Binder substitutions at the helices and strand of a DNA-binding protein

A phenylalanine on one of the target's helices lay at the heart of this site, where side chains from a binder strand and both binder helices converged. The target was a DNA-binding protein, or possibly one domain of it, and its partner was a 66-residue minibinder. All structures and effects on binding were computed, so they are plausible estimates and not measurements.

Target sequence: MLTPFGKIVRKMRIDLGITLKEMAESMGMTSSYLSAIETGKRAITDSVLNNIVSYLAKTPGDKVKLKNAAKDSQQSVEINLMGRSANARNAAMSFARSFDDLDEDDFAKLLKLLNAGKKD

Starting binder sequence: VKLPGVRIRFVDEPNRYRIVFDFELDGGEFLRRGRQLAIEFMALLNAGRLTDAALTEVIRLFEPYN

This is the structural model for those sequences.
Amino acid sequence: MLTPFGKIVRKMRIDLGITLKEMAESMGMTSSYLSAIETGKRAITDSVLNNIVSYLAKTPGDKVKLKNAAKDSQQSVEINLMGRSANARNAAMSFARSFDDLDEDDFAKLLKLLNAGKKD
Amino acid sequence: VKLPGVRIRFVDEPNRYRIVFDFELDGGEFLRRGRQLAIEFMALLNAGRLTDAALTEVIRLFEPYN
Repeated sequence: MLTPFGKIVRKMRIDLGITLKEMAESMGMTSSYLSAIETGKRAITDSVLNNIVSYLAKTPGDKVKLKNAAKDSQQSVEINLMGRSANARNAAMSFARSFDDLDEDDFAKLLKLLNAGKKD
Repeated sequence: VKLPGVRIRFVDEPNRYRIVFDFELDGGEFLRRGRQLAIEFMALLNAGRLTDAALTEVIRLFEPYN
């Protein structure tokens, strides 16, 4: 199953007359890795996204389409706790343990806390 | 009822320095909003841009789920 990003990438690839293998080789990655990105099995990093945009985008509009689709297709979120305070680690752990039980009210409360609690 | 569209993994055992949220693609608008919220929260945490008061309130918010 293709993600929104994978659908656009495949469409642009076909319009350019290039195969998955040709594109992957040009970008210095395996066909398996590029396929995993198209199907959403691997995260789209900034580096990978920039490379895909450089390879496929012909217009500024193409670039915007690719970047927006990548945002809609991002499936993995990582938190790095290295060097964080005990309070920050506990907050992250509490969020992670609770996440799949949260409802829309919980999301709204958390968003308000984050907006109010930012440092500049 | 749980959100079946997300899996949460603790990476870099035994130190557990990384937590990864894997979201299903077709989870709908609610799951998409949760993903964006997680991205924002993690960005603020990684940058150290949350006050201790905010971190305490986050812990309190989720205390009933412990």

That central residue was target Phe95, surrounded by binder Phe21, Ala38, Phe41, Met42 and Phe62. Beside it, the binder's second strand paired with the target backbone from Gln75 to Leu81. Each design introduced substitutions into the template, meaning the best binder up to that point, initially the starting sequence.

L55F replaced a leucine in the binder's second helix that rested against target Asn87, Ala88 and Ala91. Predicted affinity was essentially unchanged, and the leucine was kept. The phenylalanine met the same residues, suggesting that a larger ring found little more to grip.

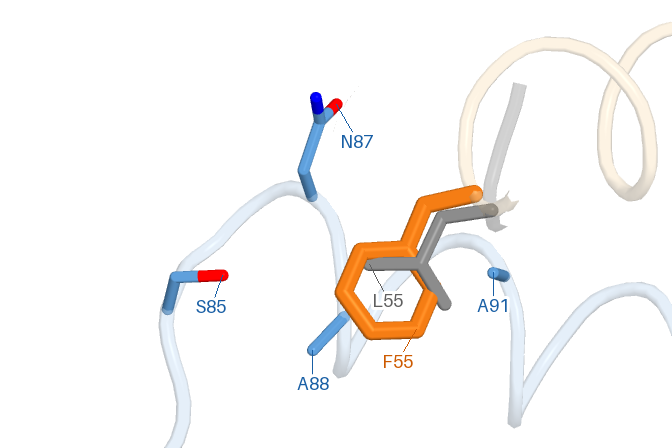
L55F beside target Asn87, Ala88 and Ala91, with the old side chain in gray, the new one in orange and target residues in blue. Only one of the repeated predictions is pictured each time, with dashes for its possible hydrogen bonds; some don't hold up in repeat predictions, and the text doesn't count them.

V20I lengthened a second-strand side chain that lay against target Glu78. The predicted effect was neutral, so the template stood. Isoleucine only grazed target Val77 and Glu78, and side-chain packing here probably contributed little.

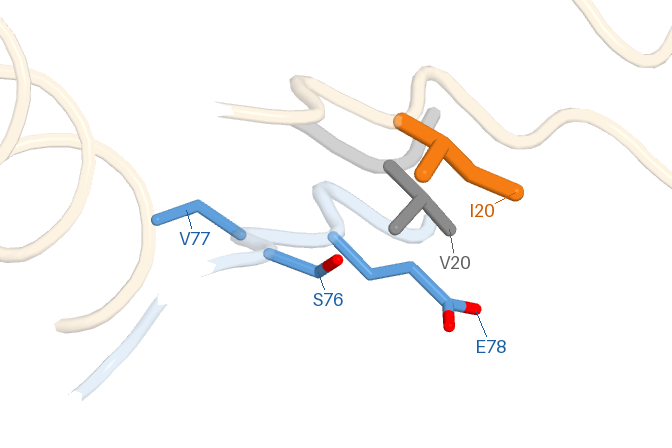
V20I near target Ser76, Val77 and Glu78.

Near the end of the second helix, Y65Q removed a tyrosine that touched target Ser98, Asp101 and Leu102 and hydrogen-bonded to Asp106. The design matched the template in silico and was set aside. Glutamine made no lasting target contact, although new contacts elsewhere, including binder Leu3 and Arg33 against target Phe107, may have compensated.

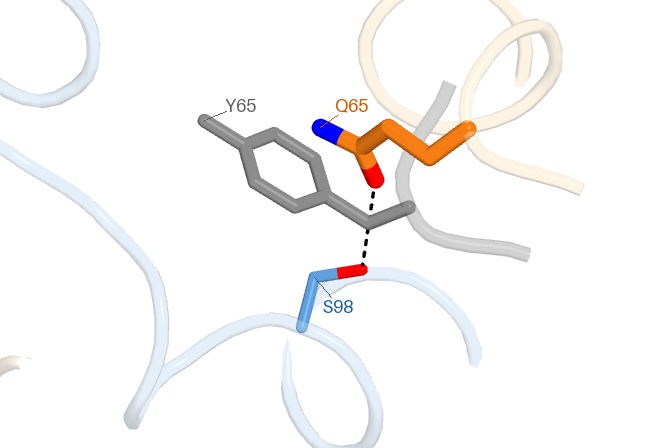
Y65Q near target Ser98, with the old binder superimposed on the new pose.

L37D put an acid in the first helix, where leucine had met target Phe107, Leu110 and Leu111. Predicted binding held steady, and the substitution was not retained. Aspartate still lay against target Phe107 and Leu111. A charge beside such hydrophobic groups is usually costly, and the contacts did not explain this tolerance.

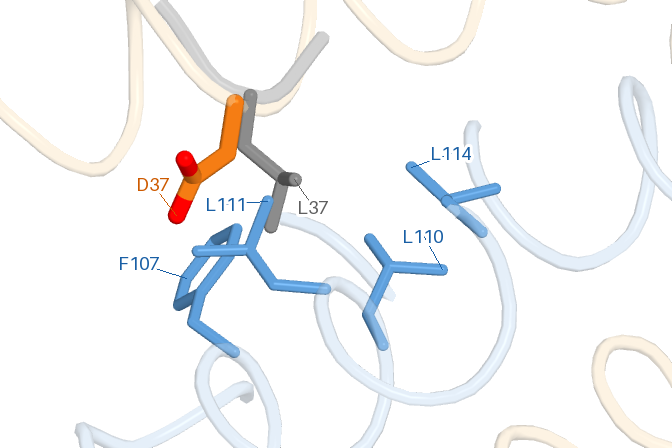
L37D among target Phe107, Leu110, Leu111 and Leu114.

L25I altered the branching of a loop residue that touched target Thr3 and Gln75. It was expected neither to help nor to hurt, which left the template in place. Isoleucine kept only the Gln75 contact, so the one with target Thr3 appeared dispensable.

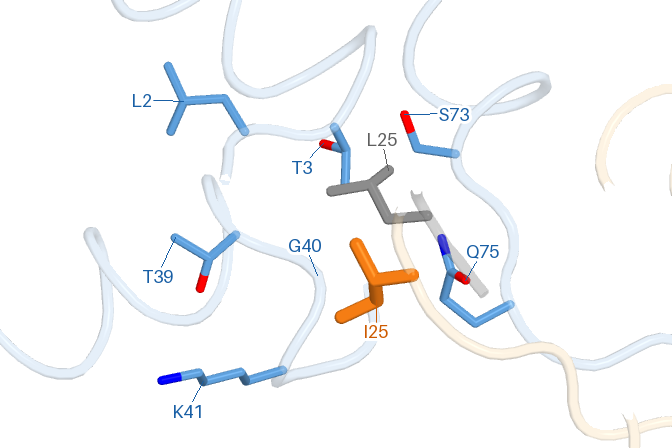
L25I with nearby target residues, including Thr3, Ser73 and Gln75.

L25I+E40M combined the same loop change with replacement of a first-helix glutamate that formed a salt bridge to target Lys118. There was no appreciable shift in predicted affinity, and neither was kept. Binder Ile25 now had no persistent partner, while Met40 lay against target Leu111 and Leu114. Hydrophobic packing may have offset the lost charge pair.

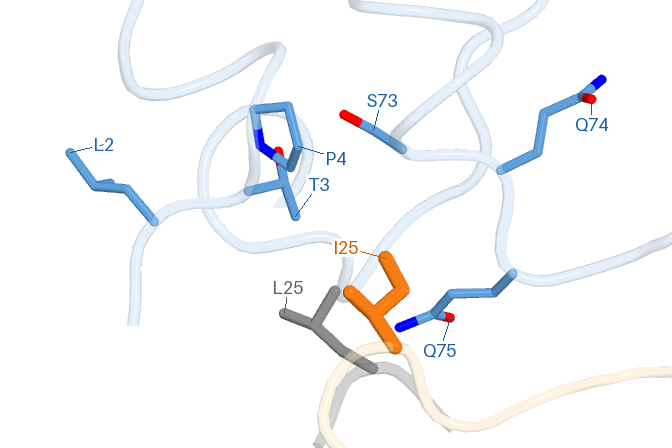
L25I in the paired design, near target Thr3, Ser73, Gln74 and Gln75.

F41G+F62W changed an aromatic residue in each helix. Binder Phe41 had contacted target Ala91, Ala92, Phe95 and Leu114, and binder Phe62 had contacted target Ser94, Phe95, Ser98, Leu102 and Leu110. The pair was predicted to impair binding and was dropped. The complex could not be modelled reliably, so its contacts were unknown. Glycine could have left a cavity and loosened the helix, or tryptophan could have crowded its site.

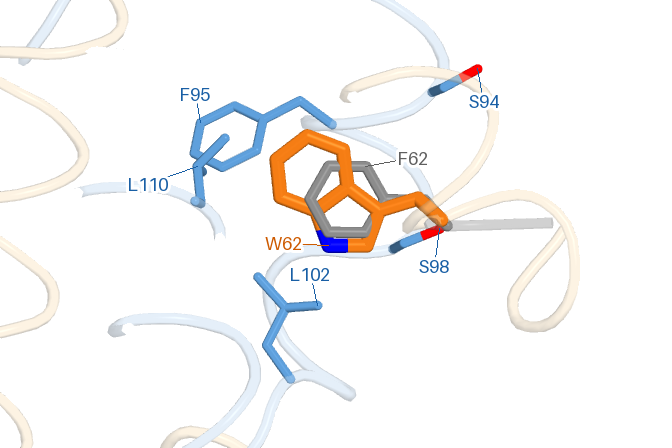
F62W with target Ser94, Phe95, Ser98, Leu102 and Leu110.

In F23L+T51E, the outgoing strand phenylalanine had touched target Val77 and Phe99 and paired with the backbone of Gln75. The loop threonine had paired with the backbone of target Gly117 and touched Lys119. The design performed like the template in silico and did not replace it. Binder Leu23 lay against target Ser73 and Gln75 without the backbone bond, whereas binder Glu51 preserved the bond to target Gly117, which requires no particular side chain.

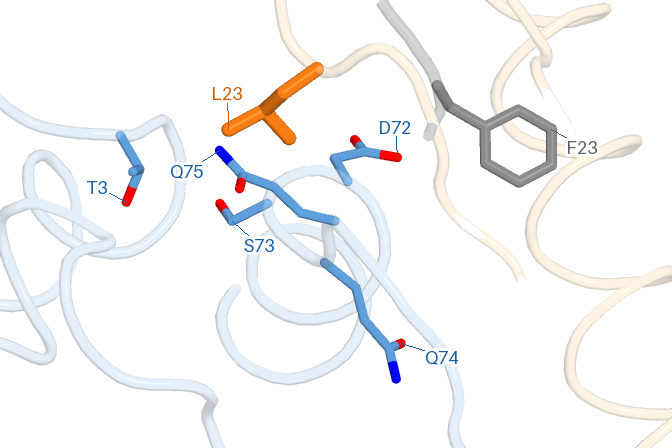
F23L near target Ser73, Gln74 and Gln75, with the old binder overlaid on the new pose.

F62N placed a small polar residue in the second helix, where the ring had spanned target Ser94, Phe95, Ser98, Leu102 and Leu110. Predicted affinity increased, and this design became the template. Asparagine touched just the serines and hydrogen-bonded to target Ser98. This edge of the hydrophobic patch carried hydroxyl groups, and it seemed to suit a compact hydrogen-bonding partner better than a broad ring.

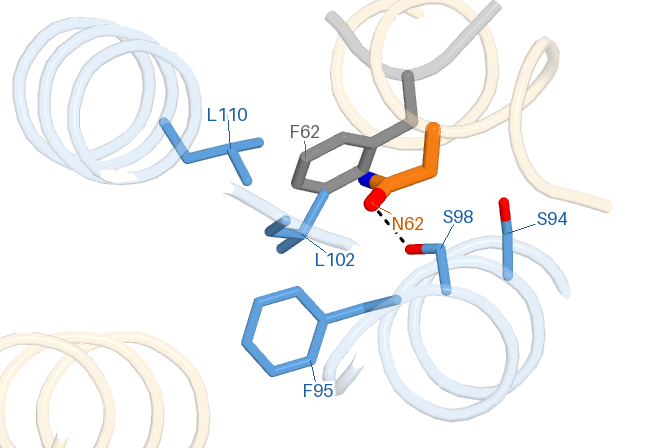
F62N beside target Ser94, Phe95, Ser98, Leu102 and Leu110.

L37I+V58L reshaped a hydrophobic residue in each helix. Binder Leu37 had touched target Phe95, Phe107, Leu110 and Leu111, and binder Val58 had touched target Ala91. The predicted effect was negative, and both were discarded. Binder Ile37 kept the same partners, while Leu58 met target Phe95 and Leu110 instead of Ala91. Extra bulk at position 58 may have disturbed the fit of the helix, though neither substitution was tested alone.

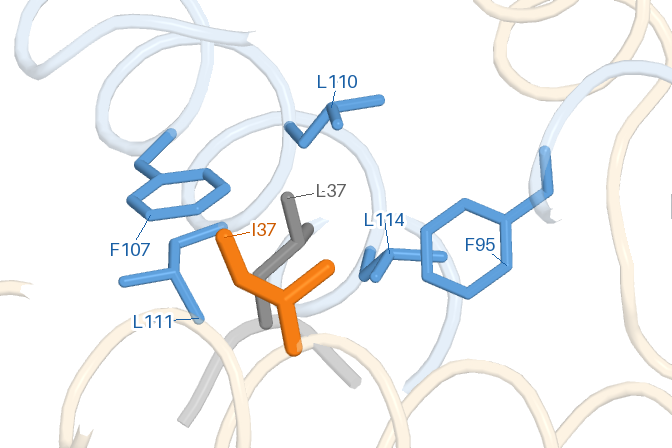
L37I among target Phe95, Phe107, Leu110, Leu111 and Leu114.

N62T exchanged the asparagine bonded to target Ser98 for another small polar residue. Predicted affinity stayed level, and asparagine remained in the template. Threonine hydrogen-bonded to target Ser94 and touched Phe95 and Leu110, implying that either serine could serve as the polar partner.

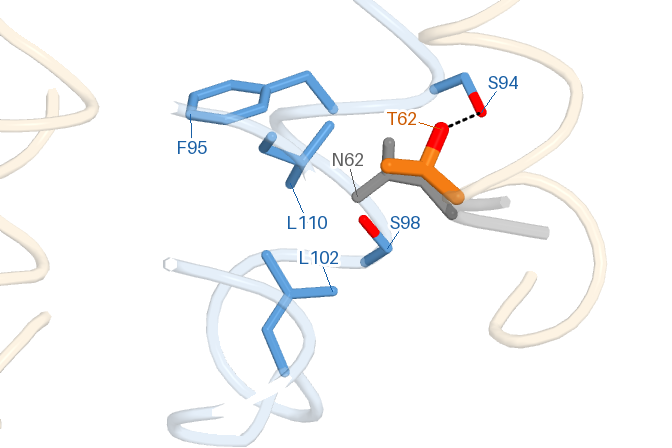
N62T with target Ser94, Phe95, Ser98 and Leu110.

A47E+N62Y replaced a first-helix alanine that had no regular target contact, along with the asparagine beside target Ser94 and Ser98. This design underperformed in silico and went no further. Binder Glu47 also found no partner. Binder Tyr62 recovered the packing of the original phenylalanine and made a backbone hydrogen bond to target Ser98. The result fitted a preference for small polar side chains at position 62, although the added acid could also have contributed.

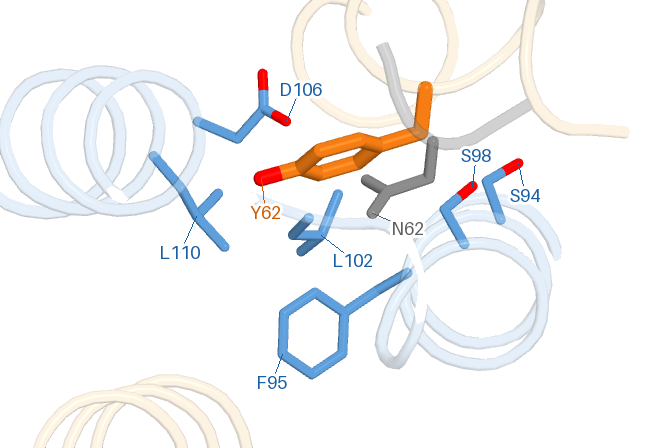
N62Y beside target Ser94, Phe95, Ser98, Leu102 and Leu110.

R16A shortened a loop arginine that leaned on target Met93 and sat near the like charge of Arg97. The computed effect was negligible, so arginine stayed. Alanine merely brushed target Met82, and relief from repulsion may have balanced the lost packing.

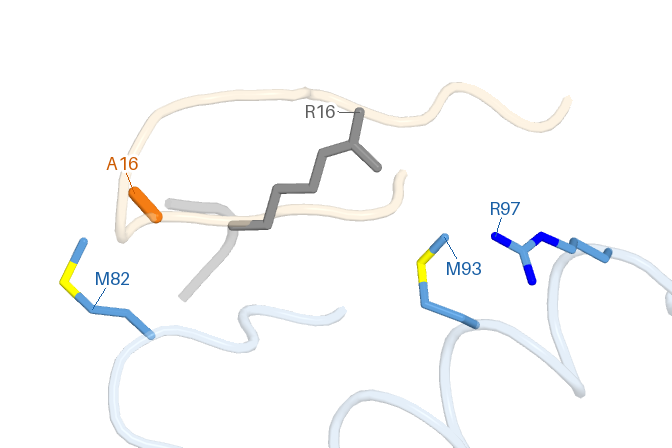
R16A near target Met82, Met93 and Arg97.

Q36R+I39Q changed neighboring turns of the first helix, where glutamine had lacked a consistent partner and isoleucine had touched target Val77. Predicted affinity increased greatly, and both entered the template. Binder Arg36 formed a salt bridge with target Asp72, lay along Lys71 and hydrogen-bonded to the Asn68 backbone. Binder Gln39 still touched target Val77 and added hydrogen bonds to Gln74 and the Lys71 backbone. Long polar side chains probably suited this stretch because they could reach its acid and its backbone, but their separate contributions were unresolved.

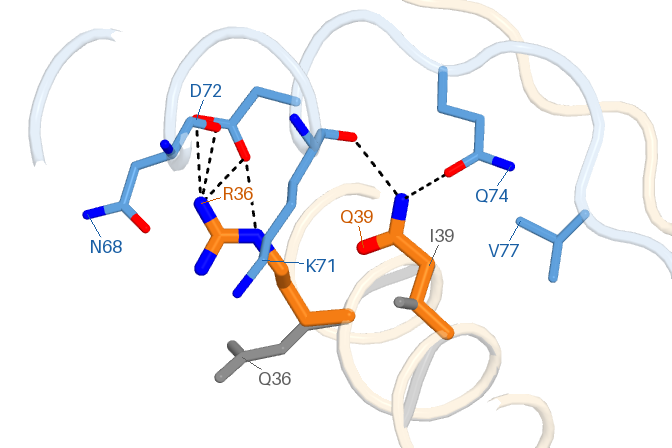
Q36R+I39Q with target Asn68, Lys71, Asp72, Gln74 and Val77, the old binder superimposed on the new pose.

M42A+N62T trimmed a first-helix methionine lying against target Val77 and Ile79, and again replaced the asparagine bonded to target Ser98. The combination was predicted to improve binding and became the template. Binder Ala42 only skimmed the target strand, and Thr62 hydrogen-bonded to target Ser94 while touching Phe95, Ser98 and Leu110. Binder Asn46 gained a bond to the backbone of target Glu78, and binder Leu45 reached target Ala92, so the smaller residue may have let the first helix settle. The earlier neutrality of N62T pointed toward M42A, but that comparison came from a different template.

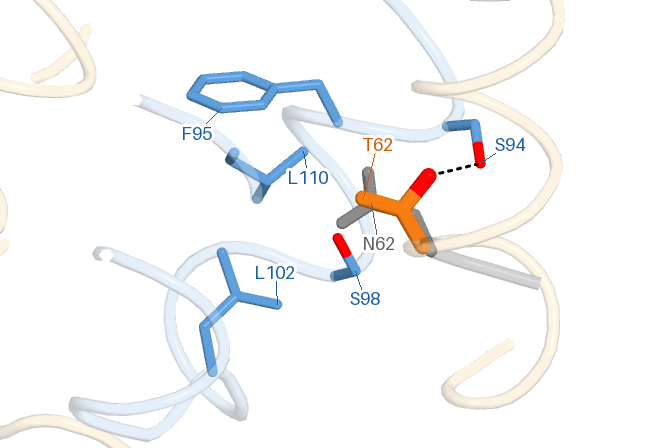
N62T in the paired design, beside target Ser94, Phe95, Ser98 and Leu110.

R49Y+V58K replaced a loop arginine bonded to the backbone of target Lys119 and a second-helix valine seated against target Ala91 and Phe95. Predicted affinity decreased sharply, and the pair was rejected. Binder Tyr49 had no stable contact, and Lys58 turned to target Leu113, bonding to its backbone. Loss of the loop anchor, a charge in a hydrophobic seat, or both could have been responsible.

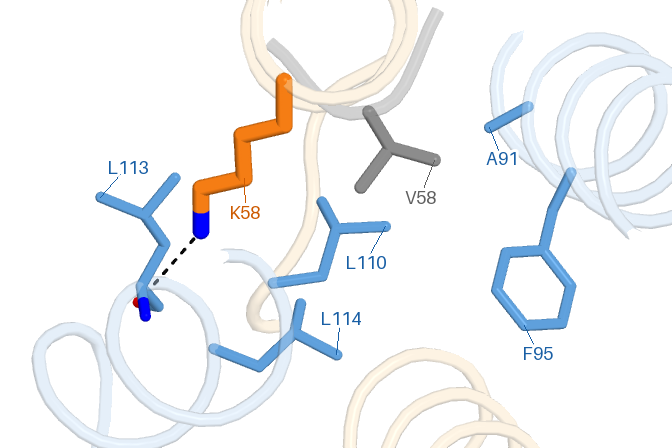
V58K among target Ala91, Phe95, Leu110, Leu113 and Leu114.

L61F enlarged a second-helix residue that touched target Leu110. The design tied with the template in silico, and leucine was retained. The ring also reached target Asp106 and Lys109, but these charged neighbors presumably offered little hydrophobic reward.

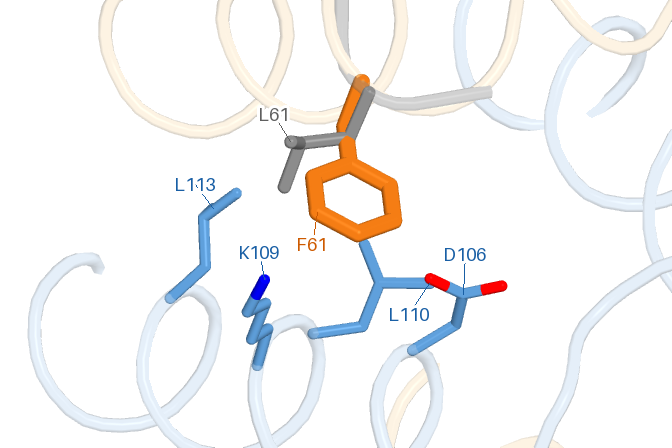
L61F near target Asp106, Lys109, Leu110 and Leu113.

Y17P+T56S changed a strand tyrosine that paired with the backbone of target Leu81 and touched Met82, plus a second-helix threonine in glancing contact with target Asn87. Predicted binding was about the same, and neither was carried forward. Binder Pro17 kept both contacts and also lay against target Leu81, while binder Ser56 remained peripheral. Proline has no amide hydrogen, so the surviving backbone bond presumably used its carbonyl.

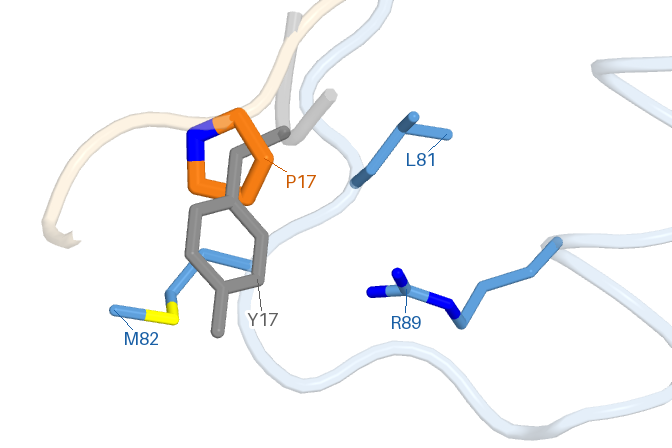
Y17P with target Leu81, Met82 and Arg89.

V1A+R36P altered the binder's first residue, which grazed target Asp100 and Asp101, and the arginine that engaged target Asn68, Lys71 and Asp72. The pair was expected to hurt binding, so the template stood. Neither new residue held a target contact, and binder Arg32 no longer lay against target Asp72. Proline was the likelier cause, since it removed the arginine's bonds and tends to distort helices, but it was not tested separately.

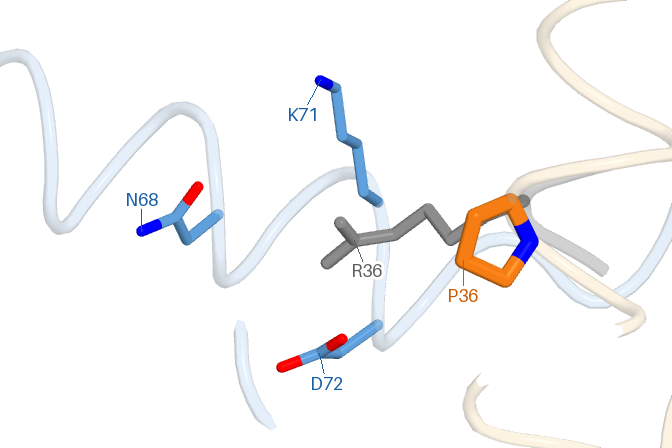
R36P beside target Asn68, Lys71 and Asp72.

The best design overall carried Q36R+I39Q+M42A+F62T relative to the starting binder. It far outperformed that binder in silico, and its interface was modelled with confidence.

Final binder sequence: VKLPGVRIRFVDEPNRYRIVFDFELDGGEFLRRGRRLAQEFAALLNAGRLTDAALTEVIRLTEPYN

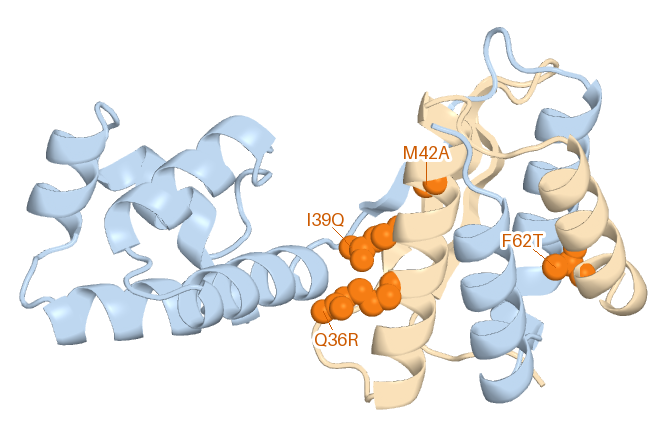
The whole final complex, with the target in pale blue, the binder in pale orange and side chains that differ from the start as orange spheres.

The predictions favored a binder with a paired strand, a hydrophobic center and polar edges. Binder residues 17, 19, 21 and 23 supplied the backbone pairing. Binder Phe21, Leu37, Phe41 and Val58 surrounded target Phe95, while binder Arg49 and Thr51 held the backbone of the target's tail. Much of this framework was inferred from contacts, and position 37 tolerated even aspartate.

At the edges, the predictions favored arginine at binder position 36 together with glutamine at 39, facing the target from Asn68 to Gln74. They also favored asparagine or threonine at binder position 62, beside target Ser94 and Ser98, and alanine at binder position 42, at least in combination with Thr62. Extra bulk at binder positions 20, 55 and 61 brought no predicted benefit. The choices to avoid were an aromatic ring at 62 and, on the less certain evidence of paired substitutions, glycine at 41, proline at 36, a larger or charged residue at 58, and tyrosine in place of the binder's Arg49.